Antibody Fv design against the ribonuclease P protein component

The target was the bacterial ribonuclease P protein component: MKRKFRLRKSTEFQRVRRYGSSFAHPLIVLLALPNEQEFSRFGIAAGRSLGNAVHRNRAKRLMRAALQPLFRHVAPGWDVLLIARKPLLGASFPQIQSALSELSTRAKILTNAR

The starting Fv, with heavy and light chains each numbered sequentially: VH: QVQLQESGAELVRPGASVKLSCKASGYTSTMLYVNWVKQRPGQGLEWIGNIDTFDGSTNYNQKFKDKATLTVDKSSNTAYIQLSSPTSEDSAVYYCTRGDNPLDYWGQGTTLTVSA VL: DIQLTQSPALMSASPGEKVTMTCSASSSVPPMYWYQQKPRSSPKPWIYLTNRLESGVPARFSGSGSGTSYSLTISSMEAEDAATYYCQQNRDGLLTFGGGTKLELK

Backbone model:
């Protein structure tokens, strides 16, 4: 995923955490905030409740992988933050993909496959 | 379609603890937060707090932190609000709500009357 | 603590009139949410994410605003639009409501 499509600065993450609409699933929390730009940006986070750096990095890699096939279906103009919850580490990859797909639908950030 | 069924109207004496319930049906359990909203007669809406029905974590409006306790029973898909030491100020309709934006589905409301 | 001030508290409009009501926030709160409530009924979601209509909401409604200033507009009043409207914000996951604007049919 190109760098321009990523939330990178802590201030960008903080803005989405503060102002974003929150969509919760047992595995993932999705935060979504309109950004008024021509494209969407994505951030991925794992809190210290997931354990050590190895666990947190694994959770982030799993979420990035699950996001890849969905990325092109996300409508432009959204800042999206994905936060791993502890149960994600014990979930299968199809379960993580299903969670992300469900959350994206609930957040109404997907195109009509146009 | 999601349905939220709240417990029936309650009449209580001042100081007698009361517990109101909200049972969800007709929807997936993955819509996790239940919010509680108070509305006094002829007045506006006040958010009390919410609870994550998966892990039980809560967020409270500071005004209600010492008044309300939110709990959930996952096995029955039922959320509860307990009001400590009720006074006439607590007489109101109490709504439970769930949803992503963020208050999409509302129960019918439970009328609580605290007799003087 | 974020305060939302709705204005006016009470207003009337004749059928066909344009109606605009406002919601002012004590600090920046994008986005804004709006609810319609009729007597003896639960509030209904009406507008989400500042300017998006909930399913079933008539196209004569619109929402706008940013930062600390938001509005709900009805392009042409209908009798069924008489209700109380509440704005709501959720900054940092902590929700507050405005005091409401009661809209009556003149």
């Amino acid at each position: 995923m190109k760098r321009k499509f990523r939330l990178r600065k802590s201030t960008e993450f903080q803005r989405v955490r503060r102002y974003g609409s929150s969509f919760a699933h047992p595995l993932i929390v999705l935060l979504a905030l309109p950004n008024e730009q021509e494209f969407s940006r994505f951030g991925i986070a794992a809190g210290r409740s997931l354990g050590n750096a190895v666990h947190r990095n694994r959770a982030k890699r799993l979420m990035r992988a699950a996001l890849q096939p969905l990325f092109r279906h996300v409508a432009p103009g959204w800042d999206v933050l994905l936060i791993a919850r502890k149960p994600l580490l014990g979930a299968s990859f199809p379960q993580i993909q299903s969670a992300l797909s469900e959350l994206s639908t609930r957040a109404k950030i997907l195109t009509n496959a146009r | 379609q999601v349905q939220l069924q709240e417990s029936g109207a309650e009449l209580v004496r001042p100081g007698a603890s009361v517990k109101l319930s909200c049972k969800a049906s007709g929807y997936t359990s993955t819509m996790l937060y239940v919010n509680w909203v108070k509305q006094r007669p002829g007045q506006g809406l006040e958010w009390i707090g919410n609870i994550d029905t998966f892990d039980g974590s809560t967020n409270y409006n500071q005004k209600f932190k010492d008044k309300a306790t939110l709990t959930v029973d996952k096995s029955s898909n039922t959320a509860y609000i307990q009001l400590s030491s009720p006074t006439s100020e607590d007489s109101a309709v109490y709504y439970c709500t769930r949803g992503d934006n963020p208050l999409d589905y509302w129960g019918q409301g439970t009328t609580l009357t605290v007799s003087a | 603590d974020i305060q939302l001030t709705q204005s006016p508290a009470l207003m009337s409009a004749s059928p066909g009139e344009k109606v605009t009501m406002t919601c002012s926030a004590s600090s920046s709160v994008p986005p804004m949410y709006w609810y319609q409530q009729k007597p003896r009924s639960s509030p209904k979601p009406w507008i989400y994410l500042t300017n998006r209509l909930e399913s079933g909401v008539p196209a004569r409604f619109s929402g706008s605003g940013s930062g600390t200033s938001y509005s709900l507009t009805i392009s042409s009043m209908e009798a069924e639009d008489a209700a109380t409207y509440y704005c709501q914000q959720n900054r940092d996951g902590l929700l507050t409501f405005g005091g409401g604007t009661k809209l009556e049919l003149k």

Nothing was measured in the lab, and every structure and outcome here came from computational prediction.

Round 1 tried heavy F to Y at position 54 and light R to Y at position 91, and the predicted outcome against the starting design was a loss. In CDR-H2, either ring packed on target P26 and P87. In CDR-L3, tyrosine stayed against target R18 and Y19 and replaced a close pairing of positive charges with a hydrogen bond to R18. That looked favorable, so the contacts did not explain the loss.

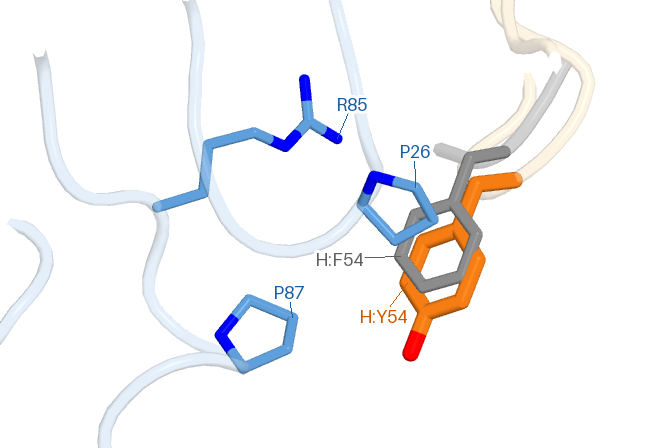
Heavy F to Y at position 54 near target P26, R85 and P87, with the old side chain gray, the new one orange and target residues blue. Dashes in these pictures mark polar contacts in a single prediction; the text follows the consensus of the predictions, so the two can differ.

Round 2 combined heavy M to V at position 31, heavy F to D at position 54 and light D to M at position 92. The modelled complex appeared far less stable than the running best, and the binder could not be placed reliably. Heavy M31 had only grazed target R106. The likelier costs were putting a charge against the target's nonpolar P26 and P87, and giving up light D92's salt bridge to target R18.

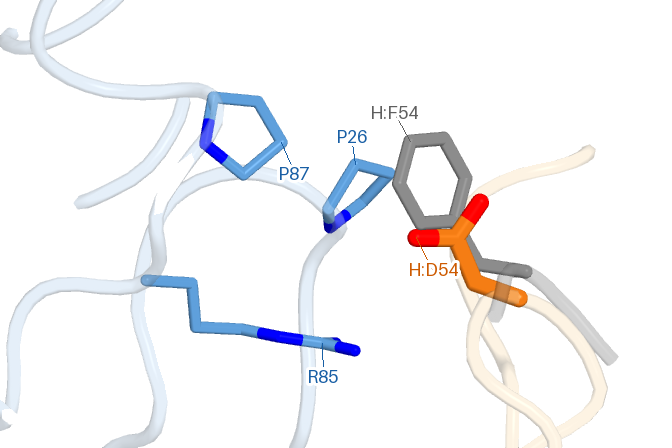
Heavy F to D at position 54, with target P26, R85 and P87.

In round 3, heavy L to P at position 32, heavy F to Y at position 54 and light P to I at position 31 made a predicted tighter binder, and all three entered the running best. In CDR-L1, proline had scarcely reached the target, whereas the longer, hydrophobic isoleucine packed on its L33 and P34. Heavy P32 in CDR-H1 kept target A24 and H25 but let go of P26, and heavy D100 gained a hydrogen bond to the A24 backbone. Heavy Y54 packed as before, and its presence here hinted that the light substitution had caused round 1's loss.

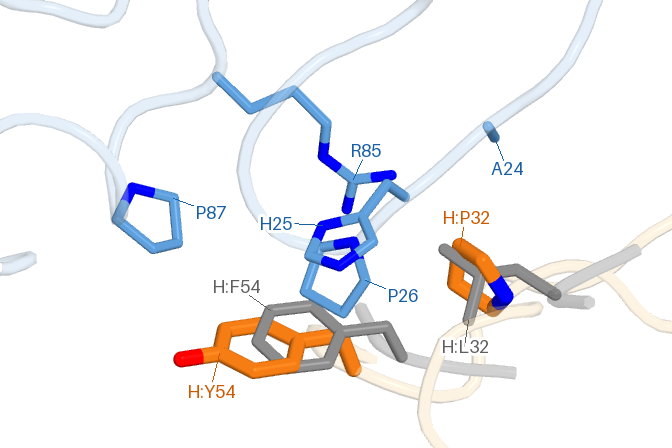
Heavy L to P at position 32 and F to Y at position 54, with target A24, H25, P26, R85 and P87.

Round 4's variant, heavy D to W at position 55 with heavy D to Y at position 100, was predicted to be much the weaker binder versus the running best. Its pose was uncertain. Heavy D55 had lain at the edge of target R85, while heavy D100 in CDR-H3 had packed on target F23, bonded to the A24 backbone and formed a salt bridge with R106. Neutral aromatics probably suited these positive surroundings less than acids did.

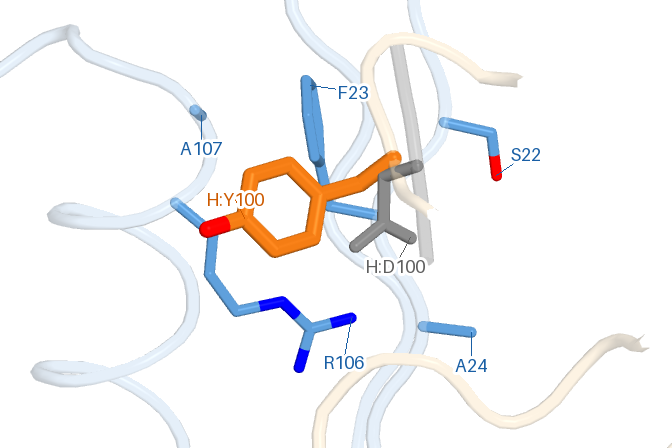
Heavy D to Y at position 100, overlaid on the earlier pose, with target S22, F23, A24, R106 and A107.

Round 5 brought heavy Y to L at position 54, heavy D to T at position 100, light P to I at position 30 and light I to Y at position 31. The target was expected to be held far more weakly, and no dependable pose emerged. Threonine could not supply the salt bridge to target R106, and leucine offered no ring to P26 and P87. The light residues had packed on target Y19, L33 and P34, so the damage could have come from several places.

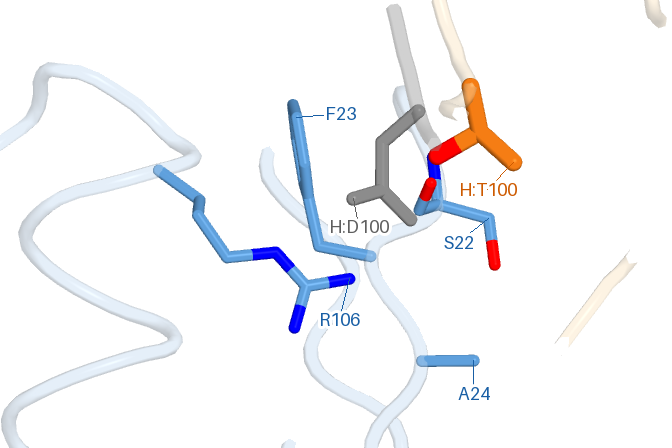
Heavy D to T at position 100, overlaid on the earlier pose, with target S22, F23, A24 and R106.

Round 6 swapped in heavy Y to W at position 27, D to G at position 52, Y to I at position 54 and D to M at position 55, leaving a much weaker predicted binder with no settled placement. Heavy Y27 had only brushed target E102. The other substitutions stripped CDR-H2 of its ring and both acids, including the D52 salt bridge to target R85, which probably mattered more.

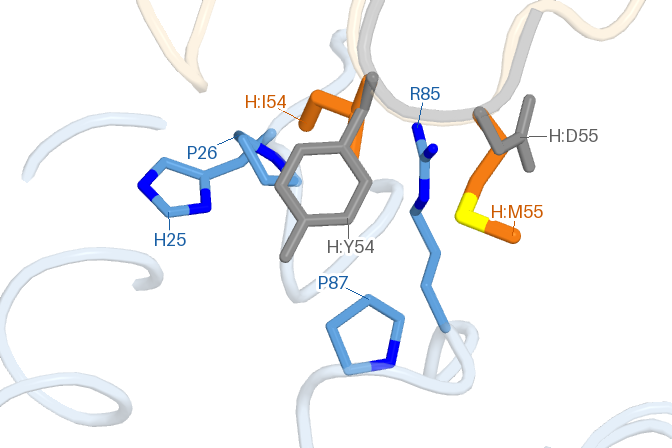
Heavy Y to I at position 54 and D to M at position 55, overlaid on the earlier pose, with target H25, P26, R85 and P87.

For round 7, heavy M to I at position 31 and light P to H at position 30, the computed outcome was a gain, and both joined the running best. Branched isoleucine packed on target R106, which methionine had hardly met. Histidine kept the contact with target Y19 but dropped L33. Heavy N101 also settled against target S21 and hydrogen bonded to the S22 backbone, while heavy T30 lost its backbone bond to R106. The added contacts presumably outweighed those lost.

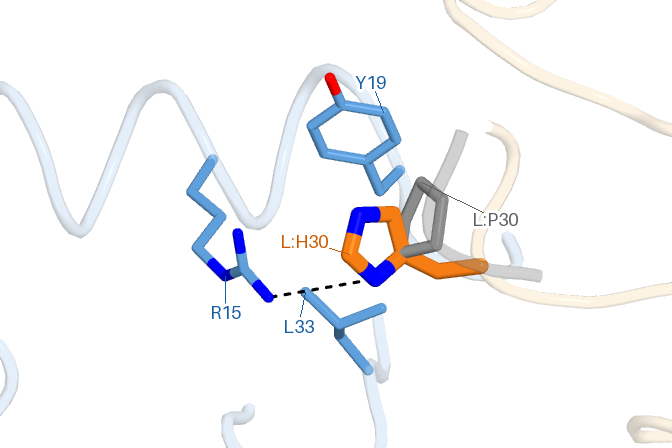
Light P to H at position 30, with target R15, Y19 and L33.

Round 8 carried heavy I to P at position 31, heavy P to A at position 32, light S to H at position 28 and light R to N at position 52. The modelled complex appeared less stable than the running best. Heavy P31 drew back from target R106, and the small heavy A32 kept A24 but lost H25. Light H28 remained marginal at target Y19, and light N52 gave up slight contacts with W78 and K108. Heavy D100 and N101 lost their bonds to the target backbone, which new contacts from heavy Y33 to S22 and heavy Y54 to H25 apparently did not offset.

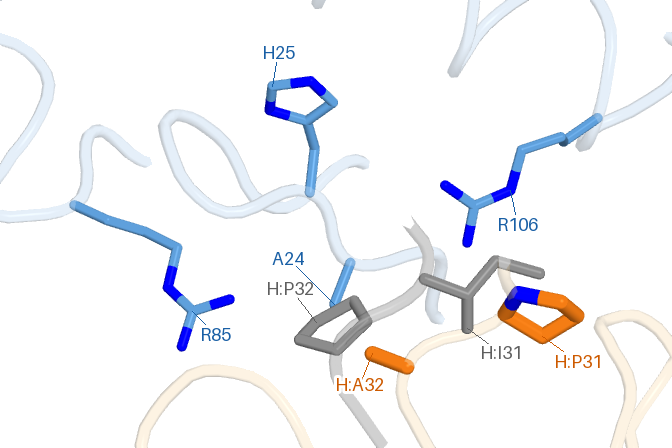
Heavy P to A at position 32 and I to P at position 31, with target A24, H25, R85 and R106.

In round 9, heavy Y to G at position 54, heavy D to T at position 100, light H to K at position 30 and light I to Y at position 31 made a far looser predicted binder, without a trustworthy pose. As in round 5, the ring on target P26 and the acid at R106 went together, and CDR-L1's packing residues changed too. Lysine also added positive charge beside target Y19, on an arginine-rich helix that might have repelled it.

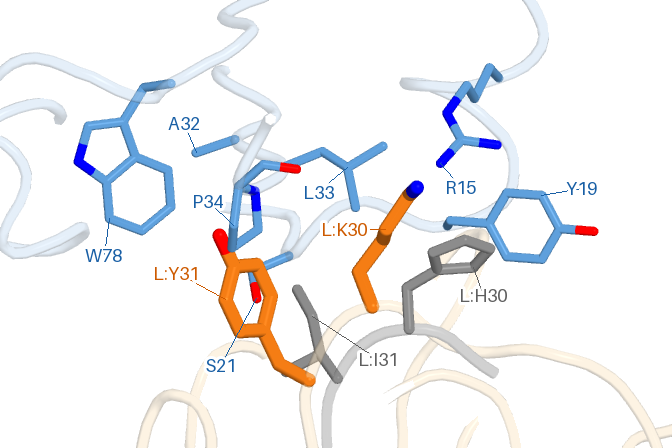
Light I to Y at position 31 and H to K at position 30, overlaid on the earlier pose, with target R15, Y19, S21, L33, P34 and W78.

Round 10's variant had heavy I to M at position 31, light H to P at position 30 and light I to M at position 31, and was predicted to be the weaker binder. It undid round 7, loosening the packing on target R106 while restoring some older contacts. Light M31 reached only target P34, where isoleucine had also covered G20 and L33. A branched side chain seemed to fit that patch better, though the reversions confounded the comparison.

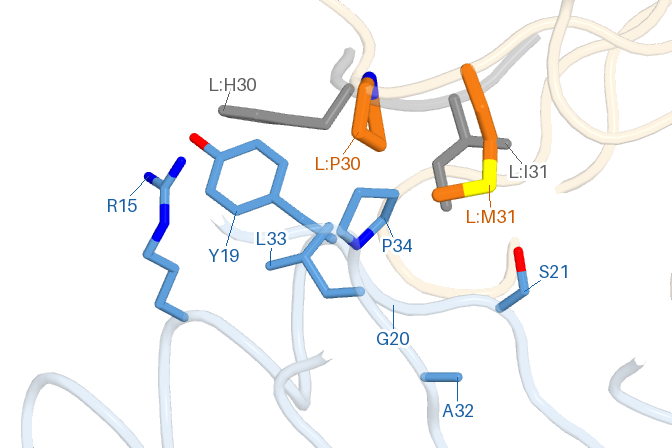
Light I to M at position 31 and H to P at position 30, with target Y19, G20, L33 and P34.

With round 11's heavy T to K at position 30, Y to K at position 33, Y to R at position 54 and D to I at position 55, the target was expected to be held far more weakly. The model found no convincing arrangement. The original residues had supplied a hydrogen bond to target E102, packing on A24 and P26, and a salt bridge to R85. Adding positive charges while removing an acid was probably a poor match for this basic surface.

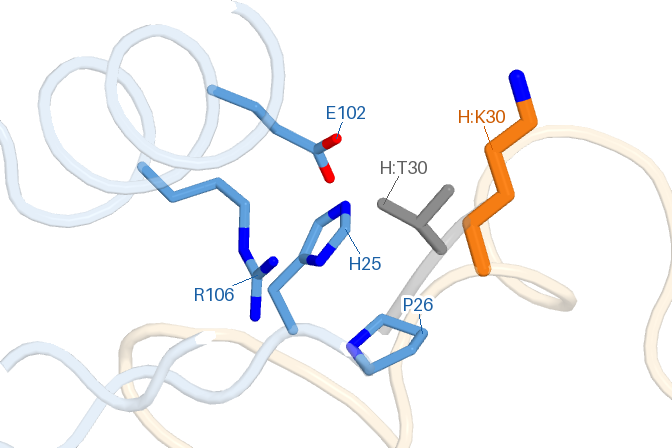
Heavy T to K at position 30, overlaid on the earlier pose, with target H25, P26, E102 and R106.

Round 12 swapped in heavy Y to F at position 33, light I to E at position 31 and light Y to D at position 33, leaving a much weaker predicted binder of uncertain pose. The heavy substitution, at target A24, removed only a hydroxyl. The light ones put a charge at the hydrophobic L33 and P34 patch and removed the tyrosine that bonded to target S21. Even on a basic target, acids seemed unhelpful in place of packing residues.

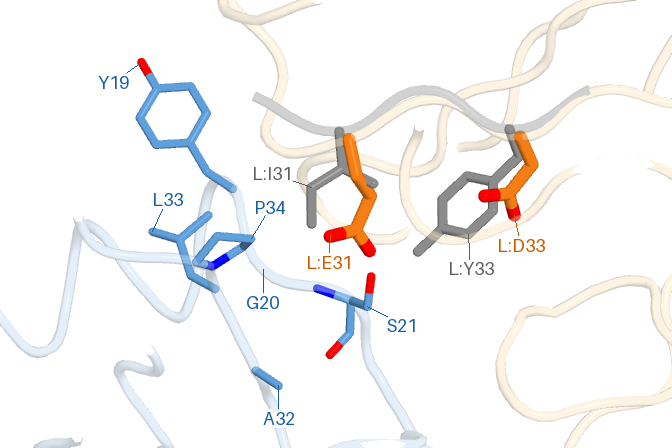
Light I to E at position 31 and Y to D at position 33, overlaid on the earlier pose, with target G20, S21, L33 and P34.

For round 13, heavy S to F at position 29, heavy G to F at position 99, heavy N to T at position 101 and light L to K at position 95, the computed outcome was a gain, and all four entered the running best. In CDR-H3, heavy F99 packed on target R106 where glycine had made no lasting contact. Aromatic rings pair well with arginine, making this a plausible but unisolated cause. Heavy T101 preserved the contacts with target S21 and S22, heavy D100 shifted from F23 and A24 to S22, and heavy T30 lost its bond to E102. Heavy F29 and light K95 had no steady partners on the target.

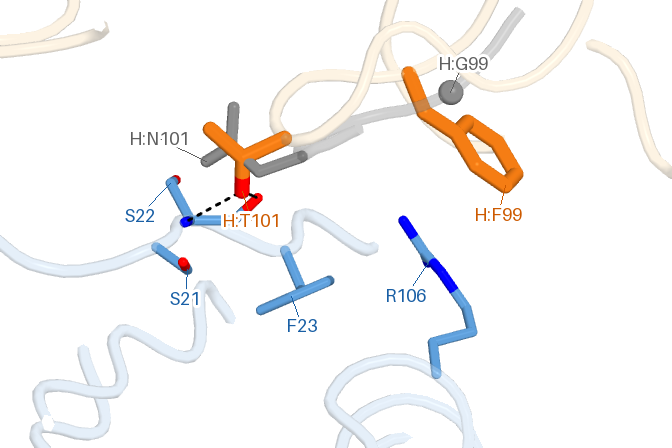
Heavy N to T at position 101 and G to F at position 99, with target S21, S22, F23 and R106.

Round 14 carried heavy D to Y at position 52, light R to T at position 52 and light D to N at position 92. The modelled complex appeared far less stable, and its geometry was unreliable. Salt bridges to target R85 and R18 were removed together with CDR-L2 packing on W78. Asparagine resembles aspartate in shape but cannot balance an arginine's charge, so lost charge pairing was a reasonable suspect.

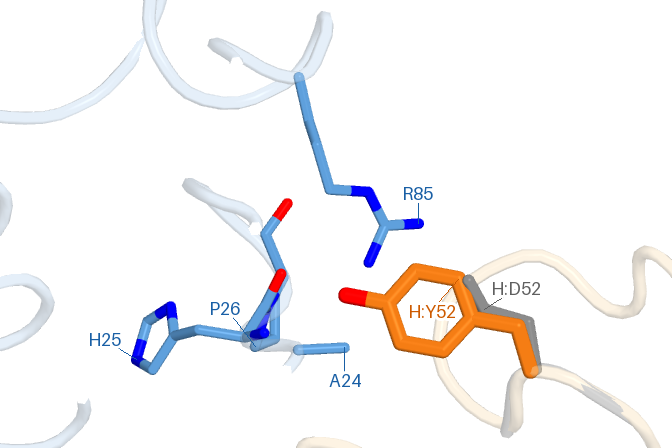
Heavy D to Y at position 52, overlaid on the earlier pose, with target A24, H25, P26 and R85.

In round 15, heavy F to R at position 99 and light I to Y at position 31 made a looser predicted binder. Arginine still lay against target R106, but now with a like charge that probably repelled it. Light Y31 kept target L33 and traded G20 for P34. New contacts from heavy P32 to target P26 and light E54 to K108 did not rescue the variant. The pose survived, suggesting that light Y31 alone had not upset it in rounds 5 and 9.

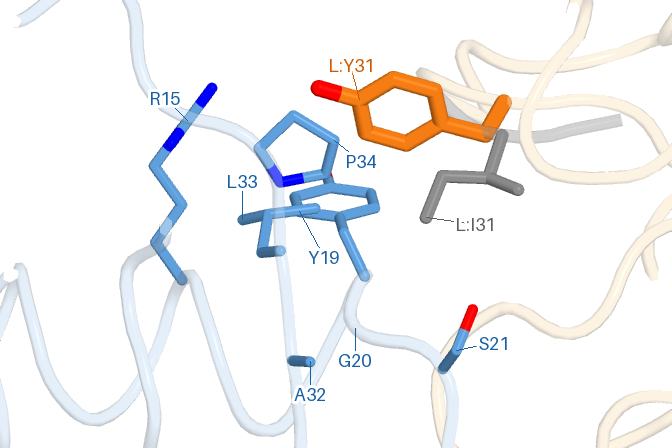
Light I to Y at position 31, with target Y19, G20, S21, L33 and P34.

Round 16's variant, heavy P to V at position 32 with light R to S at position 91, was predicted to be much the weaker binder and could not be positioned with confidence. Proline had packed on target A24 and H25, and arginine on R18 and Y19. Since the larger leucine had been tolerated at heavy position 32, suspicion fell on serine, which was probably too short to cover the target's helix.

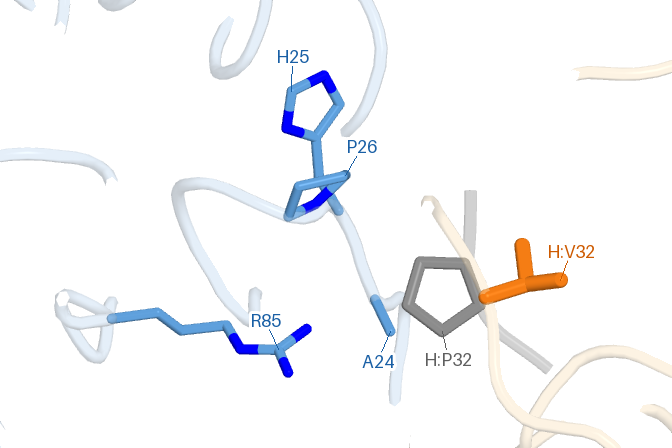
Heavy P to V at position 32, overlaid on the earlier pose, with target A24, H25, P26 and R85.

With round 17's light Y to T at position 48 and light E to D at position 54, the target was expected to be held about equally tightly, and the running best stood. Threonine in the framework gave up most of tyrosine's packing on target K108. Meanwhile light D54 formed a salt bridge with K108 and light R52 bonded to its backbone, so the effects may have cancelled.

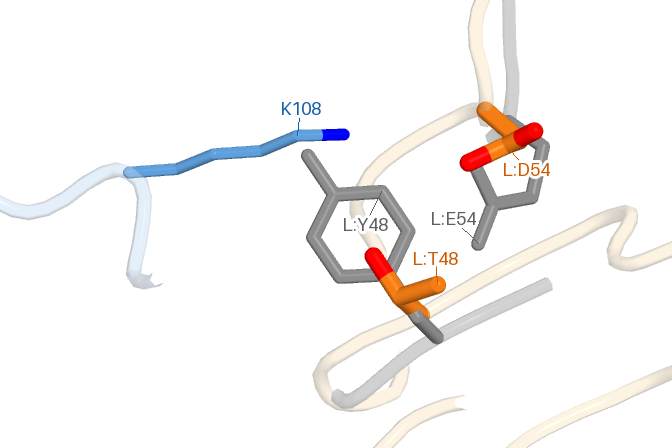
Light Y to T at position 48 and E to D at position 54, with target K108.

The best design overall came from round 13 and kept the substitutions of rounds 3 and 7. It was predicted to bind far better than the start, with a confidently modelled interface: VH: QVQLQESGAELVRPGASVKLSCKASGYTFTIPYVNWVKQRPGQGLEWIGNIDTYDGSTNYNQKFKDKATLTVDKSSNTAYIQLSSPTSEDSAVYYCTRFDTPLDYWGQGTTLTVSA VL: DIQLTQSPALMSASPGEKVTMTCSASSSVHIMYWYQQKPRSSPKPWIYLTNRLESGVPARFSGSGSGTSYSLTISSMEAEDAATYYCQQNRDGLKTFGGGTKLELK

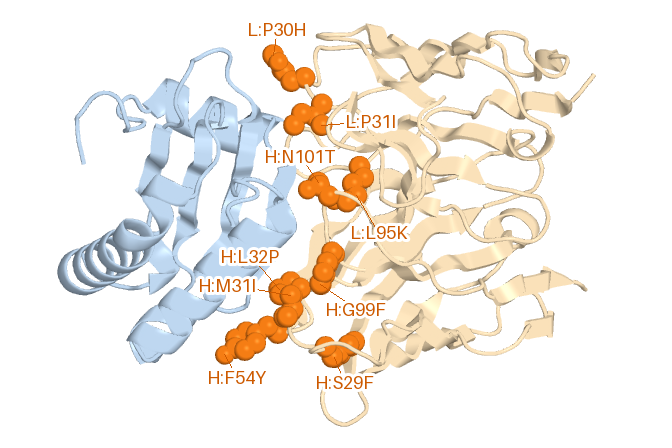
The final complex, with the target pale blue, the binder pale orange and side chains that differ from the start as orange spheres.

The predictions favored acids facing the target's arginines: heavy D52 and D55 at R85, and light D92 at R18. They also favored keeping heavy D100, which paired with target R106 in earlier designs and bonded to S22 in the final one. Small polar heavy T101 and the hydroxyl of light Y33 added hydrogen bonds along target S21 and S22.

For packing, they favored an aromatic at heavy 54 on target P26 and P87, another at heavy 99 on R106, and heavy P32 and Y33 around A24 and H25. On the light chain they favored histidine at position 30 on target Y19, a branched hydrophobe at position 31 by L33, and arginine at position 91 across R18 and Y19, despite its charge. Light L49 and R52 covered target W78, while K108 seemed to accept either packing or a salt bridge.

The predictions argued against removing the paired acids, charging the hydrophobic contacts, shrinking the packing residues or adding positive charge near target R85 and R106. Because every round changed several residues, these preferences remained inferences from combinations.